The target is a STAS domain-containing protein from Pseudomonas, and its site is a largely helical surface bordered by loops.

Target sequence: MSEIHSREEAGRFIAAVQGELNIYSAAQLKDELLAVLGGHQQLDIDLGGVEDFDSSGVQILLMLKREAQRQGRSLTFTQHAPSVREVLDLLNLVAELGDPLVIPLDAAGDRP

Starting antibody Fv: VH: QVQLQQSGAELVKPGASVKLSCKASGYDFTYYFMNWVRQRPEQGLEWIGWILPYTGVAQYNEKFKGKATLTTDTSSSTAYMQLSRLTSEDSAVYFCARQEVLGYLSYWGQGTLVTVSA VL: DIVMTQSPATLSVTPGDRVSLSCRASQSIRINLHWYQQKSHESPRLLIKYASTLASGIPSRFSGSGSGSDFTLSINSVEPEDVGVYYCQNMGLLTSTFGAGTKLELK

A model of the two together, with the target as the first chain:
């Protein structure tokens, strides 16, 4: 099962994803996350409760990012669960979709 | 009006390499995985791999590692597949197909016939 | 890796027949199963997504059922234009797998 739990914290609106963010939940979560994005000028998507993540999950995150850019809205992904980090690292997407508070393991070059 | 237009048929000799192209139009090329599928004569569909144009990272069916190399040129919205060390077993039609956000392949190219003959 | 097994390999039918094509996965894939039709000299066409959802523009005589590891594509009343090969497909975590196909032909 997959749920989105919204909260406000330190003046930021946060949508937390719980459960699957993968091929099985993609249709539901795509529509719900796009609706949340459309209702807020600023949105953090908390990925800390994501238990299962795959290429469909990646496509949803990329689609949300493009839509936020198209609409001029602020979107950040945060609190990446291990399942999310592993896939993003495999696909070389940490710089684009990674947690802004996490320093990459091989950041010795200090380049993006 | 998503369209995937593939390059023309290839006739090549054993041991050679060939580079096939798949030009995408009608959507944002960088945000969708591009899949490649092989179909040998009188045979079924075999998944070769996919590439994410946004990063250039690819995943391959183990069977095709060392045989196929997937690349993209985002400026021209074109996906490429290079097939190396060709043998008669590589004679097939090769399709590109765009992966939908929901995982299925709704848009297919017309296929490219590769014939490997001495 | 998940293995997709389709049966029968070939099915000979008469127009008007009700037919069923089987696809089995080597482990549970829930409803992550898609069906494609390929007519002679054409690219594959998506028929059914998520085991049972009809793709846009596909005639209602096609239907899909099943979940877990056993799936069925049904054609309620076969028409001559339905001749071709039918493939099932599963998209796994980062990879994809097709079944070997079922060829549907007229007697």
């Amino acid at each position: 099962m997959s749920e989105i739990h919204s909260r406000e914290e330190a003046g930021r609106f946060i949508a937390a994803v719980q459960g699957e963010l993968n091929i099985y939940s993609a249709a539901q979560l795509k529509d719900e996350l796009l609706a949340v994005l459309g209702g807020h000028q600023q949105l953090d998507i908390d990925l800390g409760g994501v238990e299962d993540f795959d290429s469909s999950g990646v496509q949803i995150l990329l689609m949300l990012k493009r839509e936020a850019q198209r609409q001029g809205r602020s979107l950040t992904f945060t609190q990446h669960a291990p399942s999310v980090r592993e896939v993003l690292d495999l696909l070389n997407l940490v710089a684009e979709l990674g947690d802004p508070l996490v320093i990459p393991l091989d950041a010795a070059g200090d380049r993006p | 009006q998503v369209q995937l237009q593939q390059s023309g048929a290839e006739l090549v000799k054993p041991g050679a390499s060939v580079k096939l192209s798949c030009k995408a139009s009608g959507y944002d090329f960088t945000y969708y995985f591009m899949n490649w599928v092989r179909q040998r004569p009188e045979q079924g569909l075999e998944w070769i791999g996919w590439i994410l144009p946004y990063t250039g990272v690819a995943q391959y069916n183990e069977k095709f590692k060392g045989k196929a190399t997937l690349t993209t040129d985002t400026s021209s919205s074109t996906a490429y597949m290079q097939l190396s060390r060709l043998t008669s077993e590589d004679s097939a039609v090769y399709f590109c197909a765009r992966q939908e956000v929901l995982g299925y392949l709704s848009y297919w190219g017309q296929g490219t016939l590769v014939t490997v003959s001495a | 890796d998940i293995v997709m097994t389709q049966s029968p390999a070939t099915l000979s039918v008469t127009p008007g027949d009700r037919v069923s094509l089987s696809c089995r996965a080597s482990q549970s894939i829930r409803i992550n199963l898609h069906w494609y039709q390929q007519k002679s000299h054409e690219s594959p066409r998506l028929l059914i997504k998520y085991a049972s959802t009809l793709a846009s523009g596909i005639p209602s005589r096609f239907s899909g059922s099943g979940s877990g590891s056993d799936f069925t594509l049904s054609i309620n009343s076969v028409e001559p234009e339905d001749v071709g090969v039918y493939y099932c497909q599963n998209m796994g975590l980062l990879t994809s797998t097709f079944g070997a196909g079922t060829k549907l032909e007229l007697k």

Numbering is sequential along each chain. The site includes target I23 and Y24, the helix carrying S55, Q59 and L62, and a hydrophobic patch around L91. All structures and effects on binding are computed estimates, not measurements. Each variant is compared with the parent, the best design so far, which changes only where stated.

## Variant 1

Heavy-chain V to S at position 101 accompanies G to F at position 103, both in CDR-H3. V101 rests on target Q59 and I60, its backbone hydrogen-bonding to S56; G103 grazes target I23 and S56. With both mutations in place, the antibody is predicted to bind worse. Its pose is uncertain, and neither mutation can be singled out.

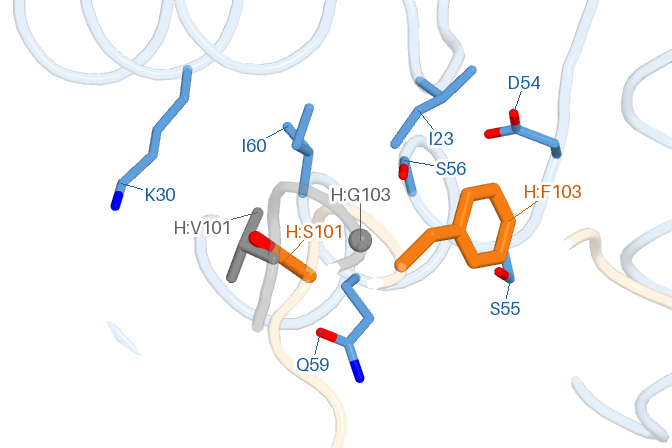
Heavy-chain V to S at 101 and G to F at 103, with old side chains gray, new ones orange and target residues, including I23, S56 and Q59, blue. Only one of the repeated predictions is pictured each time, with dashes for its possible hydrogen bonds; the text counts only contacts that most of the models share.

## Variant 2

Heavy-chain G to F at position 103, beside target I23 and S56, now stands alone. Following this mutation, predicted binding is weaker. No reliable pose emerges, but the rigid ring may not fit where glycine sat.

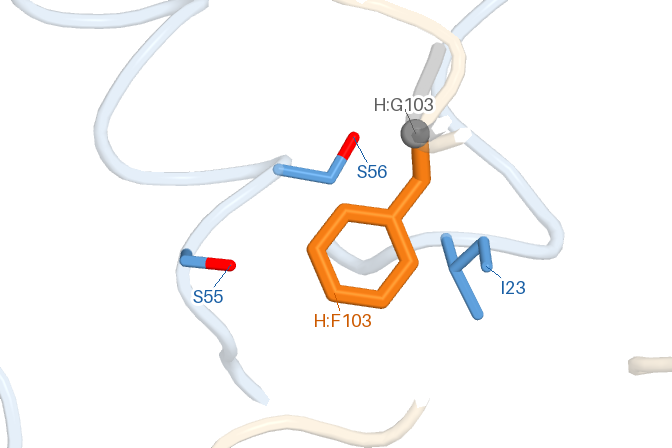
Heavy-chain G to F at 103, with target I23, S55 and S56.

## Variant 3

Heavy-chain G to W at position 103 replaces the same glycine near target I23 and S56. This variant is a weaker predicted binder than the parent. Its placement is unresolved, although the two aromatic substitutions together suggest that rings fit poorly here.

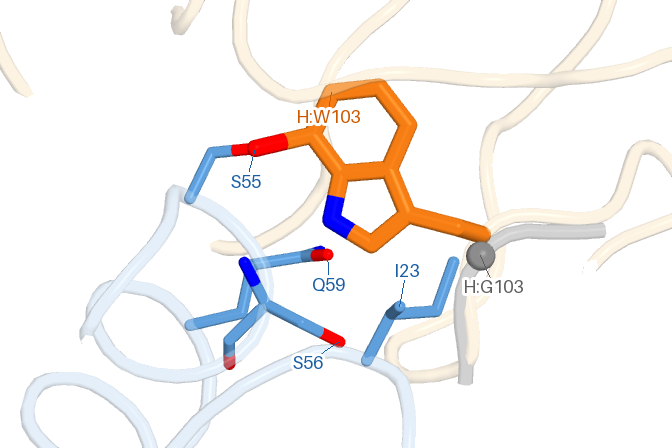
Heavy-chain G to W at 103, with target I23, S56 and Q59.

## Variant 4

Light-chain I to P at position 31 alters a CDR-L1 residue that only brushes target Y24. The computed verdict is about neutral. Proline's contacts cannot be assigned, but the isoleucine may contribute little in this parent.

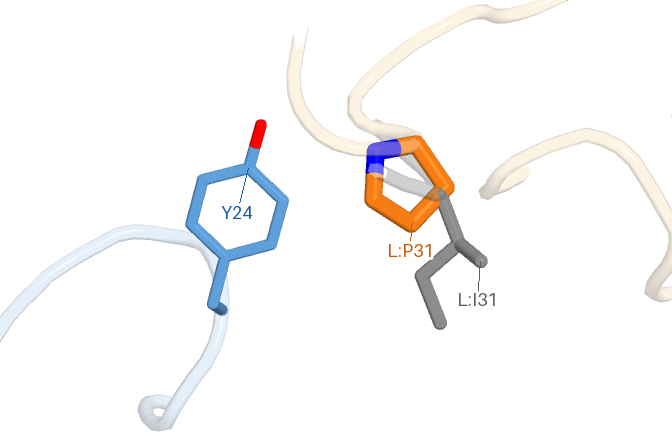
Light-chain I to P at 31, with target Y24.

## Variant 5

Heavy-chain F to I at position 33 removes a CDR-H1 ring lying against target S55 and Q59. The expected result is a loss of binding strength. The new geometry is uncertain; a shorter, branched side chain may cover this helix less well.

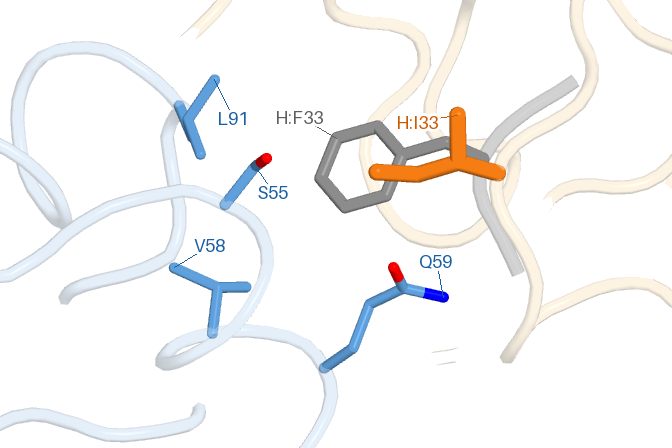
Heavy-chain F to I at 33, with target S55, Q59 and L91.

## Variant 6

Heavy-chain T to H at position 55 (CDR-H2) accompanies light-chain L to I at position 94 (CDR-L3). T55 hydrogen-bonds to the target L91 backbone and touches N92 and L93; L94 meets target L90. With both in place, the antibody is modelled to bind worse. Without a dependable pose or separate variants, the cause remains open.

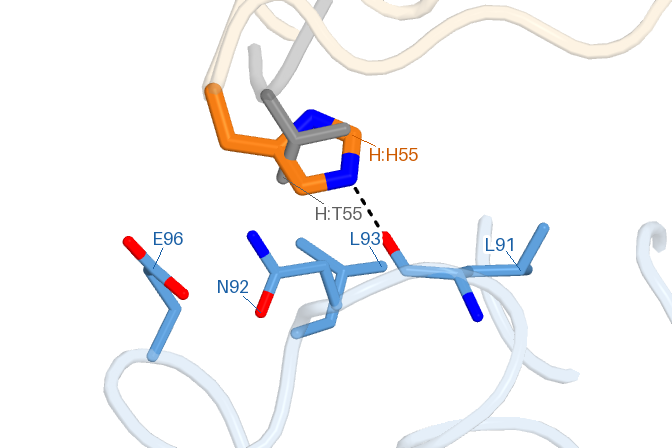
Heavy-chain T to H at 55, with target L91, N92 and L93.

## Variant 7

Heavy-chain Y to L at position 54 replaces a CDR-H2 tyrosine that contacts target L62, L93 and E96, hydrogen-bonding to the last. Following this mutation, predicted binding is stronger, and the variant becomes the parent. Leucine still touches target L93 and E96, but the hydrogen bond disappears, as does one from light-chain Y50 to the target I23 backbone. These contacts do not explain the gain; a compact aliphatic group may suit the neighbouring target leucines better.

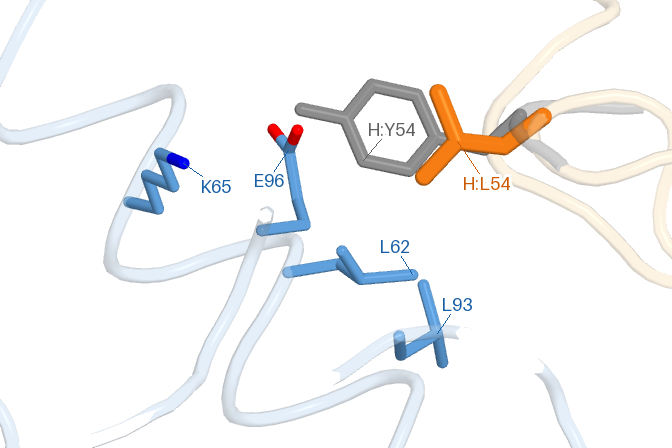
Heavy-chain Y to L at 54, with target L62, L93 and E96.

## Variant 8

Light-chain L to F at position 93 enlarges a CDR-L3 residue lying against target D54, S55 and V87. This variant is a stronger predicted binder and is carried forward. Phenylalanine contacts target D54 and V87, while the heavy-chain E100 backbone gains a hydrogen bond to target Q59. The broader ring may fill this surface better.

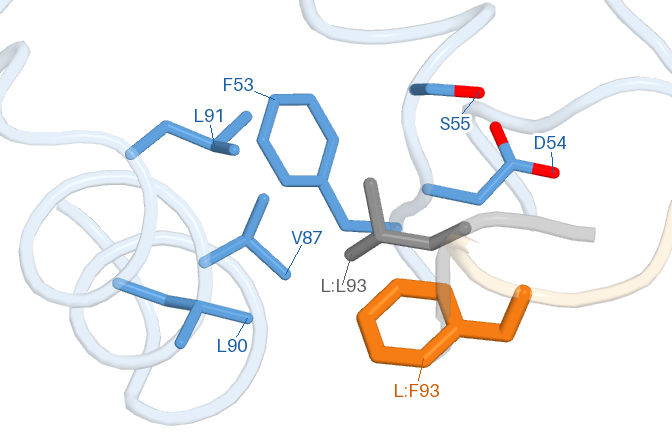
Light-chain L to F at 93, with target D54, S55 and V87.

## Variant 9

Heavy-chain L to Y at position 54 restores the original residue where leucine now touches target L62 and E96. The computed verdict is unfavorable. Tyrosine regains target L93 and the hydrogen bond to E96, while heavy-chain E100 loses its bond to target Q59. Leucine is thus preferred in two backgrounds, perhaps because bonding to glutamate scarcely repays displacing its water.

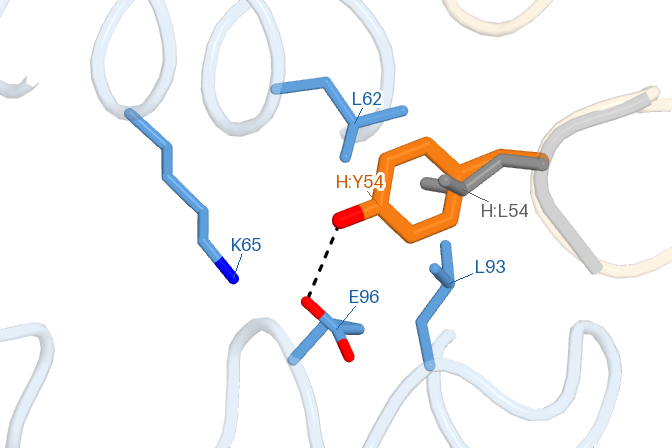
Heavy-chain L to Y at 54, with target L62, L93 and E96.

## Variant 10

Heavy-chain V to Y at position 101 accompanies G to L at position 103. V101 touches target Q59 and bonds through its backbone to S56; G103 skims target I23 and S56. The expected result is a large improvement in binding, and both mutations enter the parent.

Y101 keeps the backbone bond and spans target A26, K30, Q59, I60 and M63, while L103 meets target I23. The heavy-chain Y31 backbone gains a hydrogen bond to target Q59, and light-chain F93 reaches target L91. Heavy-chain F33 and E100 lose their interactions with target Q59, as does heavy-chain L52 with target L93. Tyrosine plausibly bridges two helices while leucine fits where rings did not, but their contributions are not separated.

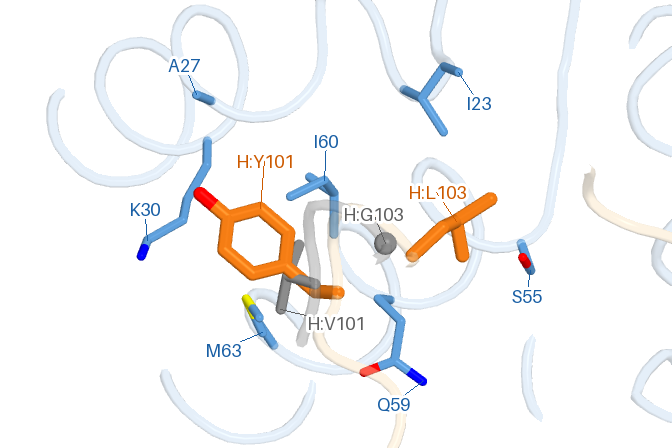
Heavy-chain V to Y at 101 and G to L at 103, with target I23, K30, Q59, I60 and M63.

## Variant 11

Heavy-chain L to H at position 102 changes a CDR-H3 residue in marginal contact with target I23, A26, A27 and S56. With histidine in place, the antibody is predicted to bind far worse. H102 settles against target A26 and A27, but among other shifts, heavy-chain Y31 loses its bond to target Q59 and light-chain I31 leaves target Y24. A polar ring may be poorly compensated beside alanines.

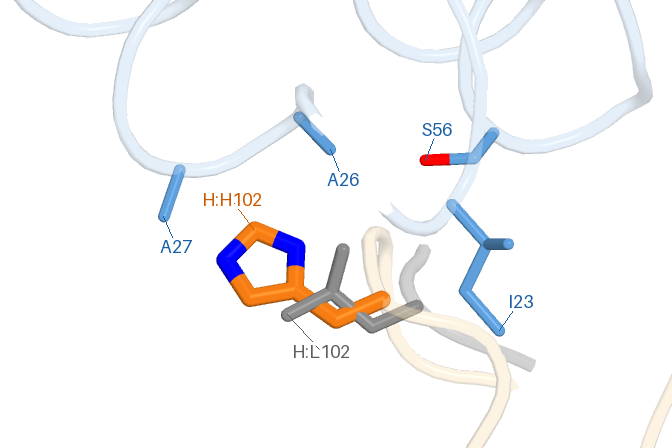
Heavy-chain L to H at 102, with target I23, A26 and A27.

## Variant 12

Heavy-chain Y to Q at position 101 removes the ring spanning target A26, K30, Q59, I60 and M63. Following this mutation, predicted binding is much weaker. Glutamine retains only Q59 and loses the backbone bond to target S56. Contacts gained elsewhere apparently cannot replace the ring's broad coverage.

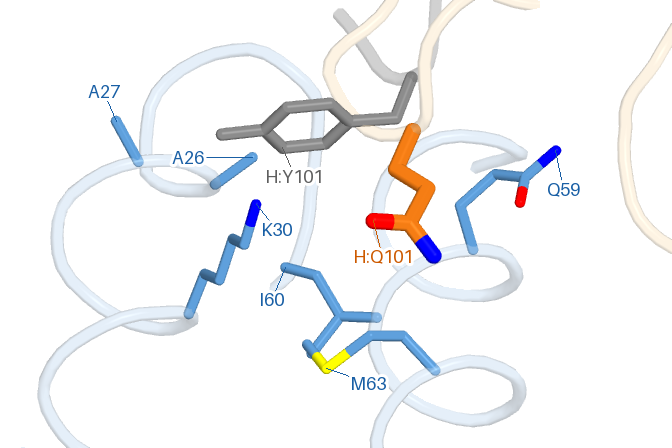
Heavy-chain Y to Q at 101, with target K30, Q59, I60 and M63.

## Variant 13

Heavy-chain V to L at position 57 lengthens a CDR-H2 side chain touching target L91. This variant is a far weaker predicted binder. Leucine still meets L91, but heavy-chain T55 and Y31 lose their hydrogen bonds to the target, and heavy-chain Y101 leaves target I60. Although other contacts form, the added length may displace the antibody.

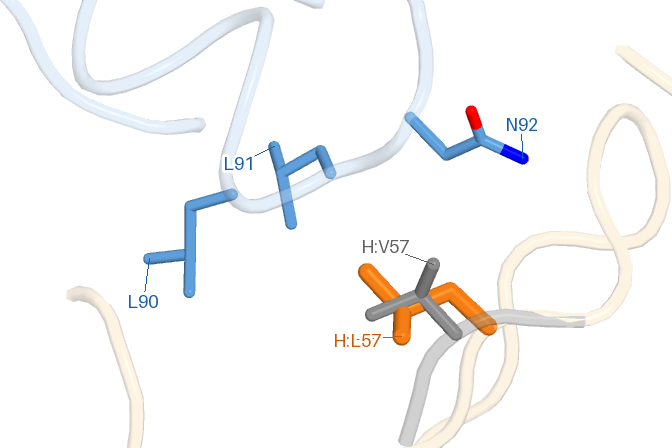
Heavy-chain V to L at 57, with target L90, L91 and N92.

## Variant 14

Light-chain F to I at position 93 replaces a ring now covering target D54, S55, V87, L90 and L91. The computed verdict is strongly unfavorable. Isoleucine keeps D54 and makes a backbone hydrogen bond to S55, but loses the hydrophobic partners. Since leucine also trails phenylalanine, aromatic breadth probably matters here.

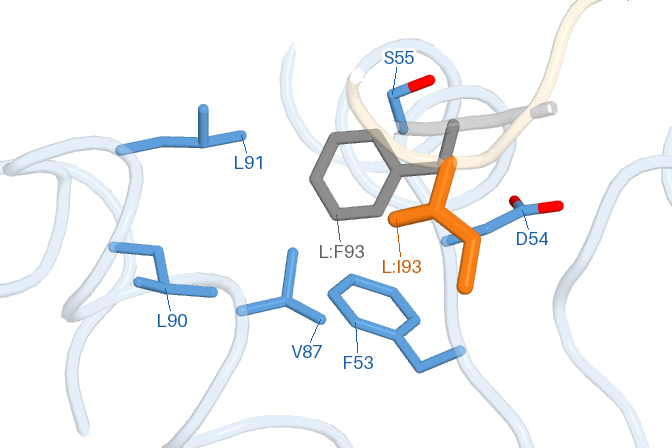
Light-chain F to I at 93, with target D54, V87, L90 and L91.

## Variant 15

Heavy-chain T to R at position 55 replaces the threonine that hydrogen-bonds to the target L91 backbone and contacts L91, N92 and L93. The expected result is essentially no change in binding, and threonine stays. Arginine keeps target N92 and L93 and forms a salt bridge with E96, which may offset the lost interactions with L91.

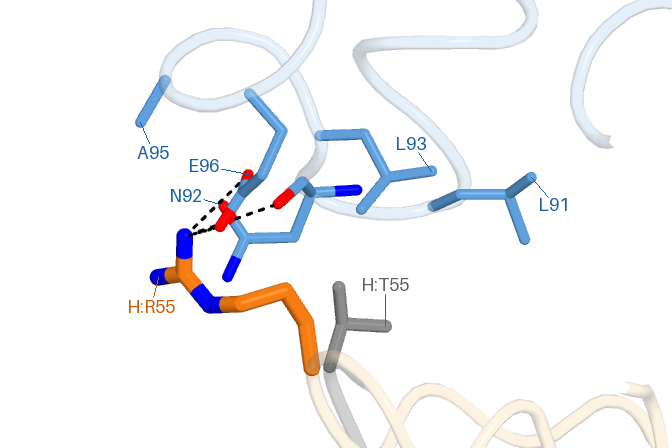
Heavy-chain T to R at 55, with target L91, N92, L93 and E96.

## Variant 16

Heavy-chain F to D at position 33 exchanges a ring now touching target S55 and L91 for a carboxylate. With aspartate in place, the antibody is modelled to bind far worse. No trustworthy pose results. As with isoleucine, losing the ring is a likely cost, perhaps compounded by charge beside target L91.

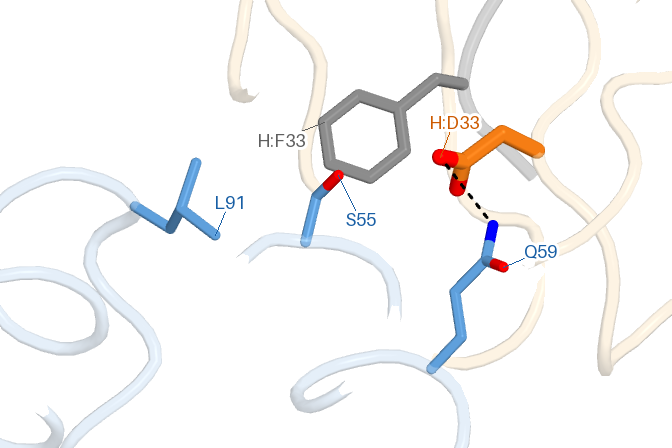
Heavy-chain F to D at 33, with target S55, Q59 and L91.

## Variant 17

Heavy-chain Y to N at position 101 puts a short amide where tyrosine contacts target A26, K30, Q59, I60 and M63. Following this mutation, predicted binding is much weaker. The arrangement is unresolved, but asparagine, like glutamine, probably lacks the surface to bridge both helices.

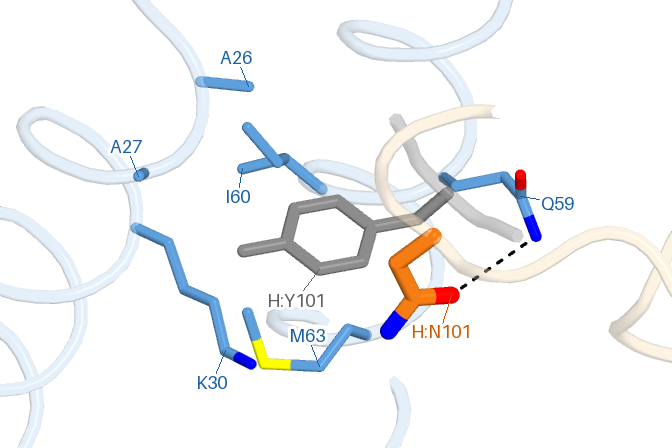
Heavy-chain Y to N at 101, with target K30, Q59, I60 and M63.

## Final design and interface preferences

The best design is variant 10, predicted to bind far better than the start. It carries heavy-chain Y to L at position 54, V to Y at position 101 and G to L at position 103, with light-chain L to F at position 93.

Final sequence: VH: QVQLQQSGAELVKPGASVKLSCKASGYDFTYYFMNWVRQRPEQGLEWIGWILPLTGVAQYNEKFKGKATLTTDTSSSTAYMQLSRLTSEDSAVYFCARQEYLLYLSYWGQGTLVTVSA VL: DIVMTQSPATLSVTPGDRVSLSCRASQSIRINLHWYQQKSHESPRLLIKYASTLASGIPSRFSGSGSGSDFTLSINSVEPEDVGVYYCQNMGFLTSTFGAGTKLELK

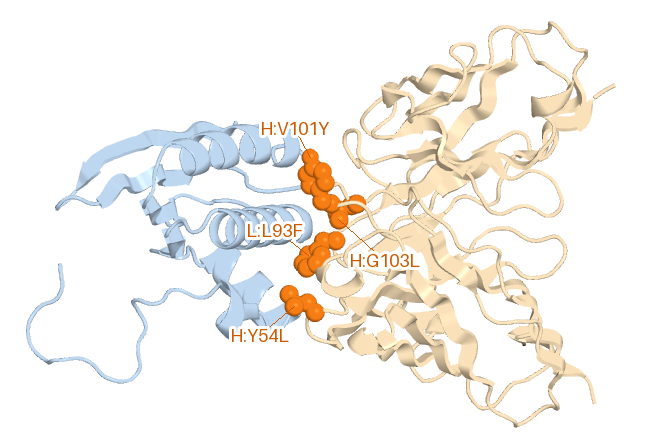
The final complex, with the target pale blue, the antibody pale orange and side chains differing from the start as orange spheres.

The predictions favor aromatic anchors: heavy-chain Y101 across target A26, K30, Q59, I60 and M63, light-chain F93 on target V87, L90 and L91, and heavy-chain F33 against target S55 and L91. Around these, they favor aliphatic heavy-chain residues, namely leucine at 54 and 102 and valine at 57. Leucine at 103, against target I23, is supported only together with Y101. Heavy-chain 55 accepts either a hydrogen-bonding threonine or a salt-bridging arginine. Salt bridges from heavy-chain D28 to target R66 and light-chain R30 to target E20 persist but are untested.

The predictions disfavor smaller side chains at the anchors and, in the heavy chain, tyrosine at 54, leucine at 57, histidine at 102 and, at least in the starting background, aromatic rings at 103. Overall, they favor well-fitted hydrophobic coverage over an extra hydrogen bond.